Mutating a minibinder against a phage HTH merR-type domain protein

The starting design was a 94-residue minibinder that lay across several helices, strands and loops of its target, an HTH merR-type domain-containing protein from an uncultured Caudovirales phage.

Target sequence: MSESDPVDRLLSELDEYYPGSKKKRRPLNPQARKPKVKEEGTWDSKPQVKTLPNGNVVQLFSAGDFSLALGRPLVTVRLWERKGYIPRAPYRLKSPVVDGVKKPGWRMYSKAMVEATVVAFEARGLIEAPRIDWNRHSDLSIELMETWKKIHSQETN

Starting binder sequence: GKYEELDSDDVVRVSSKELWKVAKKFAKRFGFKKILFVIIDDDDDKDEYVLLTKYDPKTGKEIYFVLFDDDGDIEVEEIDERLFKKLEKLAKKQ

This is the structural model for those sequences.
Amino acid sequence: MSESDPVDRLLSELDEYYPGSKKKRRPLNPQARKPKVKEEGTWDSKPQVKTLPNGNVVQLFSAGDFSLALGRPLVTVRLWERKGYIPRAPYRLKSPVVDGVKKPGWRMYSKAMVEATVVAFEARGLIEAPRIDWNRHSDLSIELMETWKKIHSQETN
Amino acid sequence: GKYEELDSDDVVRVSSKELWKVAKKFAKRFGFKKILFVIIDDDDDKDEYVLLTKYDPKTGKEIYFVLFDDDGDIEVEEIDERLFKKLEKLAKKQ
């Protein structure tokens, strides 16, 4: 990583600050979460293994894992889903209550769905493309909708 | 159908209050000049982001980041100016 990369510099500053450098006798915020940069690497290293109602066992991955597989920021992939360029998550974890507010459960994607999407992007040279003109790739959107529907049907019988 | 809801005892989500609190602390420590909490509605979701910008002292150029909750971890990603402004615009339309 070059020293001019703002994300790498931020990571370095966070490591210097947190947590062994503190001089205070008690934590400032014991429930505080520190921001972290999503590491480059394999998107499939930490599957959530779930048994579906039909008894089938599937490996599920988060929206963060999916975005890593596509080499894009999570917000970009979420905007694609919102626009209908790619399918929406077919699985969702049960909604938790956080500070008295019910929040949506996490969107989940099966391993097969993520892999099929990567293959479809690779076939079009889109993995490393800096931008996607979705108007020129309506066939990709249709392919993904059809492929994910088939995969989901196979997984849920 | 829309989606299969799956049982999980271990779902962790960061509250909106905690996300904002962490983002403010982060922005103060690292000298961000702009901080904006945005919510992007998407069907039965409300995607929560904190948008951040600062000048890179080495280049003098503005750089853009987004913080969000991902599986109970608050993550930060650098984004380009075009994506940053798109998120701002979407939040204002809602």

The binder's first strand paired with the target through backbone hydrogen bonds from E4 and L6 to target P90, R92 and K94. Binder D42, D45 and D47 faced a basic patch formed by target R78, R88, R92 and R107, while binder F26 and F30, on the first helix, rested against target L10 and L14.

All structures and binding outcomes here were computed, and none was tested by experiment. Each round mutated the parent, meaning the best binder so far, and mutations were carried forward only when they improved on it.

In round 1, with F68S+D73K+V76I included, the binder was predicted to track the parent closely. Serine at 68 only grazed target L74, where the phenylalanine had rested. On the fifth strand, D73K removed a salt bridge to target K36, and I76 lay against target L14 instead of pairing with the backbone of target K36. New contacts elsewhere, including those of binder I40 with target R78, may have offset these losses.

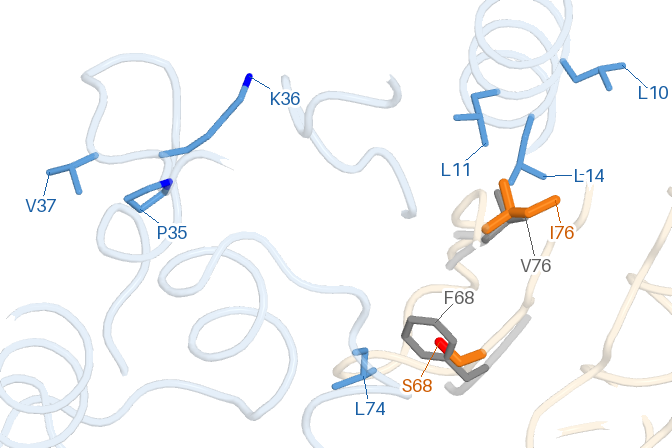
V76I and F68S near target L14, P35, K36 and L74, with old side chains in gray, new ones in orange and target residues in blue. The close-ups each come from a single predicted structure, whose polar contacts are dashed; the discussion ignores those that don't recur across predictions.

In round 2, F26Q+P57K+F68V left the design a weaker predicted binder. Binder F26 had nestled among target L10, L14 and P35, and the polar glutamine kept only L14. Position 57 made no lasting contact either way, and V68 still met target L74. The loss of hydrophobic packing at 26 seemed the likeliest cause, though F26Q was not tested alone.

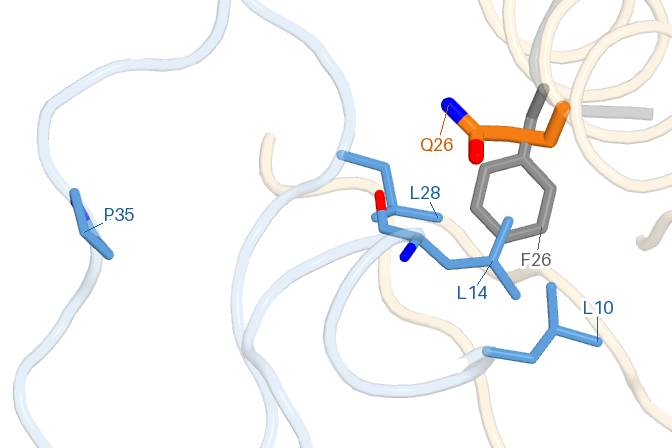
F26Q beside target L10, L14, L28 and P35.

In round 3, D42R+Y49F+E77Y made predicted binding much weaker. Binder D42, on the second strand, had formed salt bridges with target R78 and R88, whereas arginine brought a like charge close to R88. Binder F49 kept its contact with target V75, but Y77 lost a hydrogen bond to the backbone of target L74, and the binder shifted. Charge reversal in a basic patch was a plausible contributor.

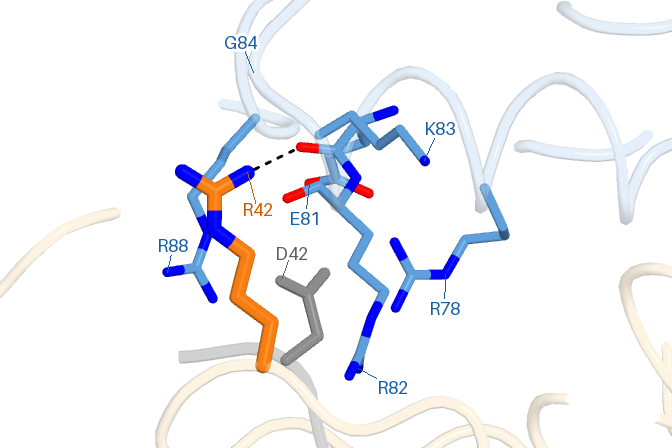
D42R among target R78, E81, R82 and R88.

In round 4, with E4I in place, the binder was expected to outbind the parent. This first-strand position kept its backbone hydrogen bonds to target P90 and R92 and its contacts with target Y91 and T156, and now also reached target P53 and H152. Isoleucine is branched at the beta carbon and favors strands, and it probably suited this partly nonpolar surface better than a charged glutamate. This design became the parent.

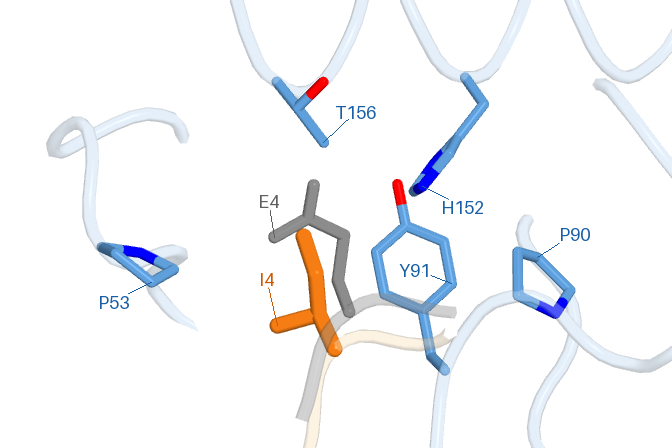
E4I with target P53, Y91, H152 and T156.

In round 5, V12Y+V22A+D41V produced a weaker binder in the model. Binder Y12 kept the loop's backbone hydrogen bond to target W106, but its ring gained no lasting contact. Position 22 had no steady partner before or after, and V41 lost a backbone hydrogen bond to target R82. That loss may have mattered, although the binder also moved and no single mutation could be blamed.

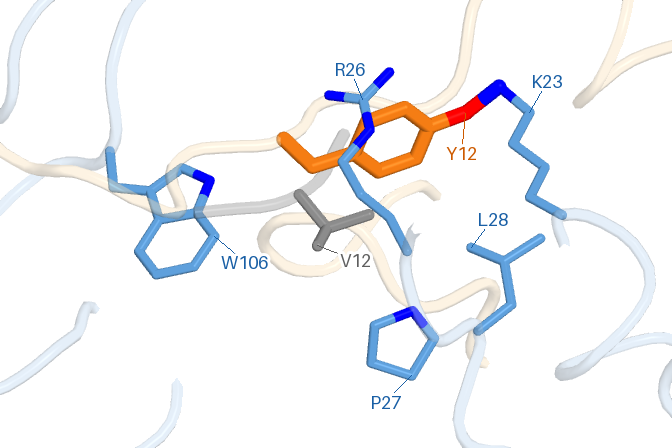
V12Y with target K23, R26, L28 and W106.

In round 6, V22A+K46Y+K86E made predicted binding stronger. Binder K46, on the third strand, had made no steady contact, while tyrosine leaned on target P104 and formed a backbone hydrogen bond with target R107. On the second helix, E86 settled against target L79 and gained a salt bridge to target K83. The binder repositioned, and its A22 met target V7. Removing lysines near a basic surface plausibly helped, but the credit could not be divided. All three mutations joined E4I in the new parent.

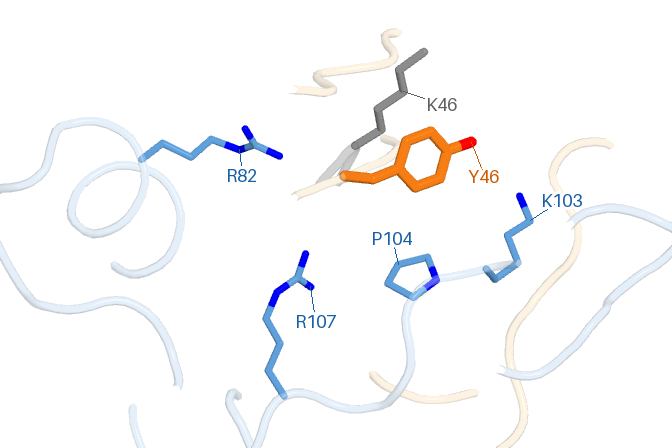
K46Y near target R82, K103, P104 and R107.

In round 7, the binder carrying L6F was predicted to underperform the parent. Phenylalanine preserved the strand pairing and the contacts with target K50, L52 and Y91, and extended to target L60 and L93. Elsewhere, binder D45 lost its salt bridge to target R92. The contacts did not clearly explain the decline, but they showed that touching more of the target need not improve a design.

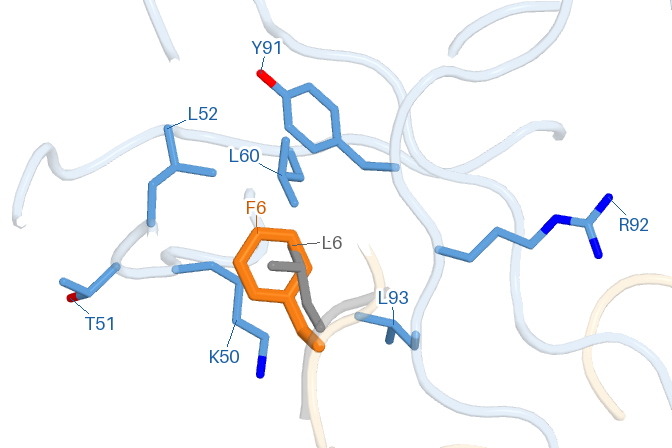
L6F among target K50, L52, L60, Y91 and L93.

In round 8, L6F+D45S+D71F left the design about as good a predicted binder as the parent. Binder F6 sat as in the previous round. On the third strand, D45 had made salt bridges with target R78, R88, R92 and R107, and serine retained just a hydrogen bond to R92. Binder F71 added target Q48 and L93 to its contact with target W106. The added packing, or the accompanying change in placement, may have compensated for the missing charge.

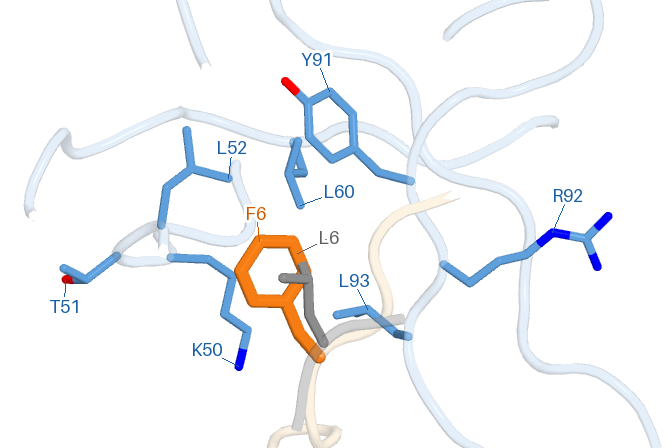
L6F beside target L52, L60, Y91, R92 and L93.

In round 9, D45W made modelled binding far weaker. Tryptophan lay against target R78, E81, R82, R88 and R107, but could form none of the aspartate's salt bridges, and binder I40 lost its backbone hydrogen bond to target R82. Since serine had been tolerated in round 8, albeit with other changes, the damage probably came from adding a bulky ring to this polar site as well as removing the charge.

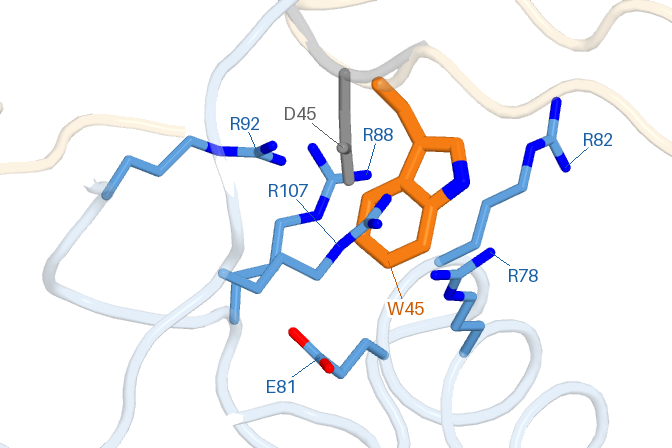
D45W among target R78, R82, R88, R92 and R107.

In round 10, with E78M included, the binder was expected to stay close to the parent. The fifth-strand glutamate had only brushed target L28, while methionine reached target V7 and P30. The binder's first helix also picked up contacts with target Y17. These additions apparently contributed little, and the mutation was not kept.

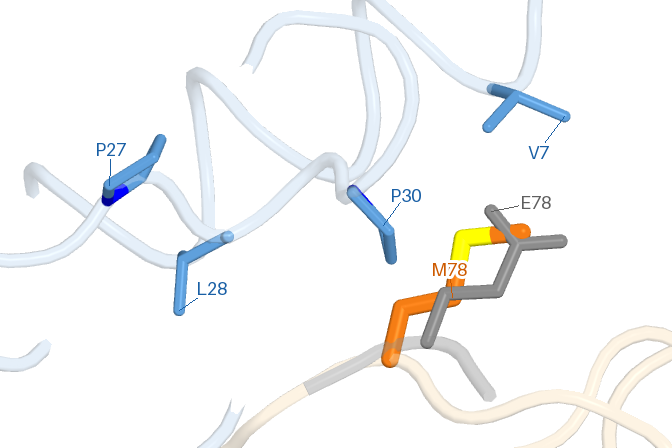
E78M near target V7, P27, L28 and P30.

In round 11, D45S+D71F+V76I left the binder weaker by prediction. Binder S45 again gave up the salt bridges, this time holding a hydrogen bond to target R107, and F71 again met target Q48, L93 and W106. Binder V76 had touched target L10, L14 and L28, but isoleucine kept only L14 in a shifted complex. This design differed from round 8 by having V76I in place of L6F, which suggested that the cost of D45S depended on the accompanying mutations, or that V76I carried its own cost here.

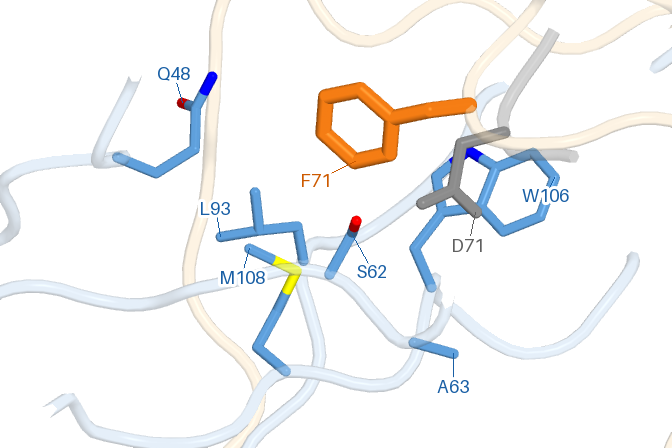
D71F with target Q48, L93 and W106.

In round 12, E5D+F30Y+D45E made computed binding much weaker. Binder D5 stopped packing against target K94 and hydrogen-bonded to its backbone instead. Binder Y30 exchanged contact with target L14 for hydrogen bonds to target L11 and D15. Binder E45 kept the salt bridges, yet backbone hydrogen bonds disappeared from binder positions 40 and 45 to target R82, and from binder Y46 to target R107. The longer acid may have displaced the nearby backbone, though the other mutations could also have been responsible.

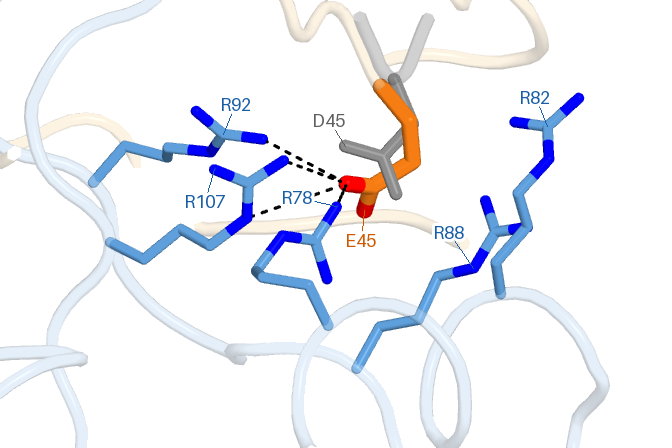
D45E facing target R78, R82, R88, R92 and R107.

In round 13, with D71F alone, the binder was predicted to roughly match the parent. The loop aspartate had rested on target W106, and the ring spread further, onto target Q48, S62, L93 and M108. Meanwhile binder L6 lost contact with target Y91. The site evidently had room for an aromatic group but gave no net reward for it.

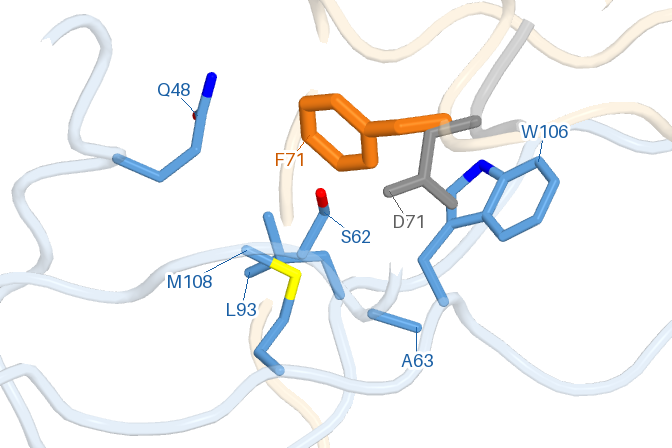
D71F among target Q48, S62, L93, W106 and M108.

In round 14, F68V left the design an equally good binder in the model, or nearly so. Valine on the fourth strand touched target L74 and V75 just as phenylalanine had, and no other contacts changed. A small hydrophobic side chain seemed sufficient, which strengthened the suspicion that F26Q had caused the decline in round 2.

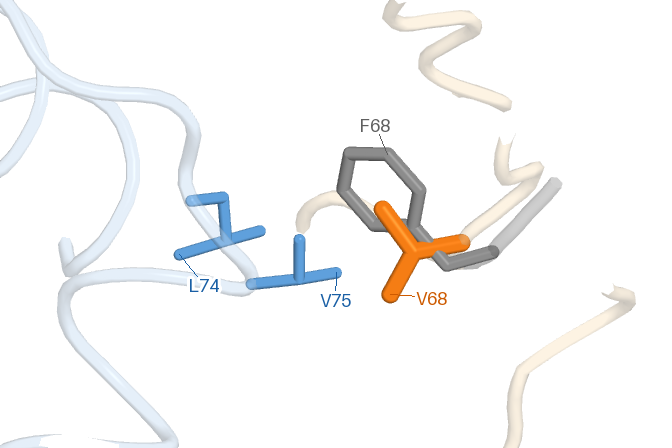
F68V against target L74 and V75.

In round 15, I40V made no real difference to predicted binding. This second-strand residue kept both its backbone hydrogen bond and its packing with target R82. Valine has the same branching as isoleucine with one carbon fewer, and neither interaction appeared to need that carbon.

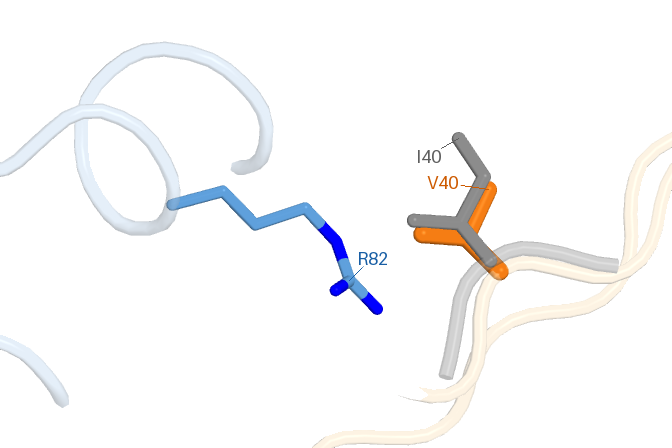
I40V beside target R82.

In round 16, with S16E+Y46Q+K54M included, the binder was expected to fall far short of the parent. Binder E16 lost the serine's hydrogen bond to target K103 and formed no salt bridge, despite the complementary charge. Binder Q46 scarcely reached target P104 and lost the backbone hydrogen bond to target R107, while M54 gained contact with target Y18. The result fitted a useful role for Y46, although neither this round nor round 6 isolated it.

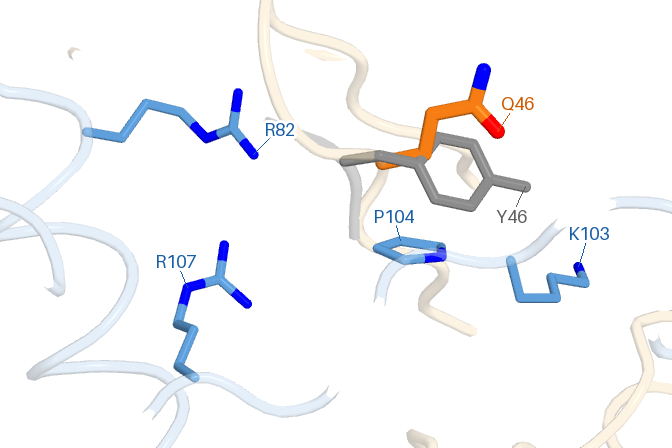
Y46Q near target R82, K103, P104 and R107.

In round 17, I4N+V14Q+A22M gave a weaker predicted binder. Binder N4 kept the strand pairing and hydrogen-bonded to target H152, but lost contact with target P53 and T156. Binder Q14 made only glancing contacts, and M22 met target R33 instead of target V7 as the binder moved. Taken with round 4, this suggested that position 4 preferred a nonpolar side chain, although the other changes may have contributed.

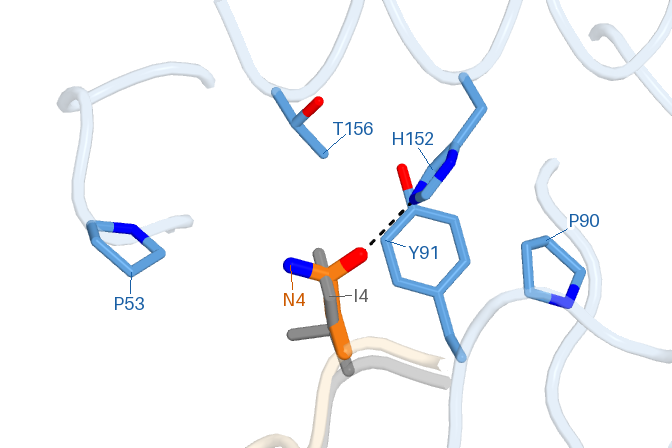
I4N with target P53, Y91, H152 and T156.

In round 18, K25M+F30V+I74M made predicted binding weaker. On the first helix, M25 traded a salt bridge with target D8 for contact with target Y17, and V30 lost the ring's packing against target L14, D15 and Y18. Binder M74 reached target L14 and Y18 from the fifth strand, but apparently did not make up for what the helix had lost.

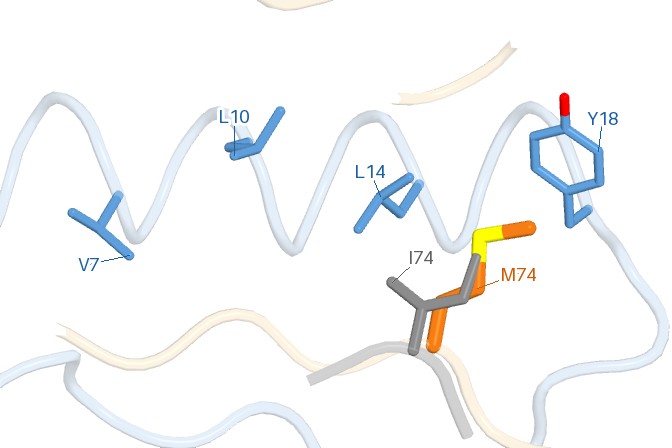
I74M near target V7, L10, L14 and Y18.

The best design overall was the parent from round 6, carrying E4I+V22A+K46Y+K86E. It was predicted to bind better than the starting design, and its interface was modelled with confidence.

Final binder sequence: GKYIELDSDDVVRVSSKELWKAAKKFAKRFGFKKILFVIIDDDDDYDEYVLLTKYDPKTGKEIYFVLFDDDGDIEVEEIDERLFKELEKLAKKQ

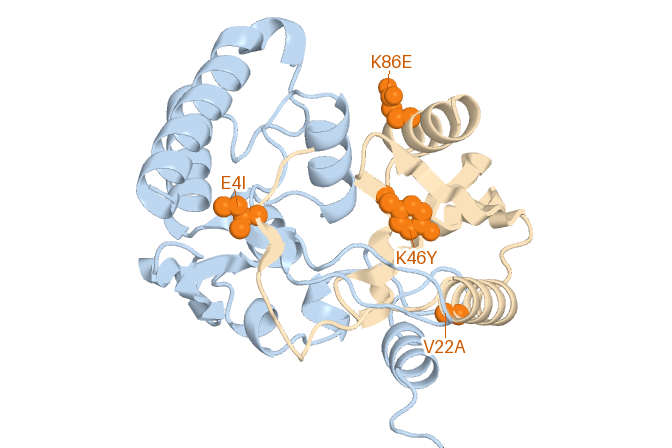
The final complex, with the target in pale blue, the binder in pale orange and the side chains that differ from the start as orange spheres.

The predictions favored a binder whose first strand paired with target P90, R92 and K94, with a branched hydrophobic residue at binder position 4 and leucine rather than phenylalanine at 6. E4I was the only mutation shown to help on its own. Against the target's arginine patch, they favored aspartates at binder positions 42, 45 and 47. The best design also placed binder Y46 on target P104, E86 opposite target K83 and a small A22 against target V7, a set that improved the prediction as a group. Aromatic rings at binder positions 26 and 30 covered the helix around target L14, and binder S16 hydrogen-bonded to target K103, though support for these also came from combined mutations.

The clearest thing to avoid was a bulky ring at binder position 45. Combinations that reversed the charge at 42, lengthened the acid at 45, replaced the phenylalanine at 30, or put a polar amide at 4, 26 or 46 also fared poorly. Binder positions 40, 68, 71 and 78 each accepted a hydrophobic substitution with little predicted effect, so extra contact alone was no reason to expect stronger binding.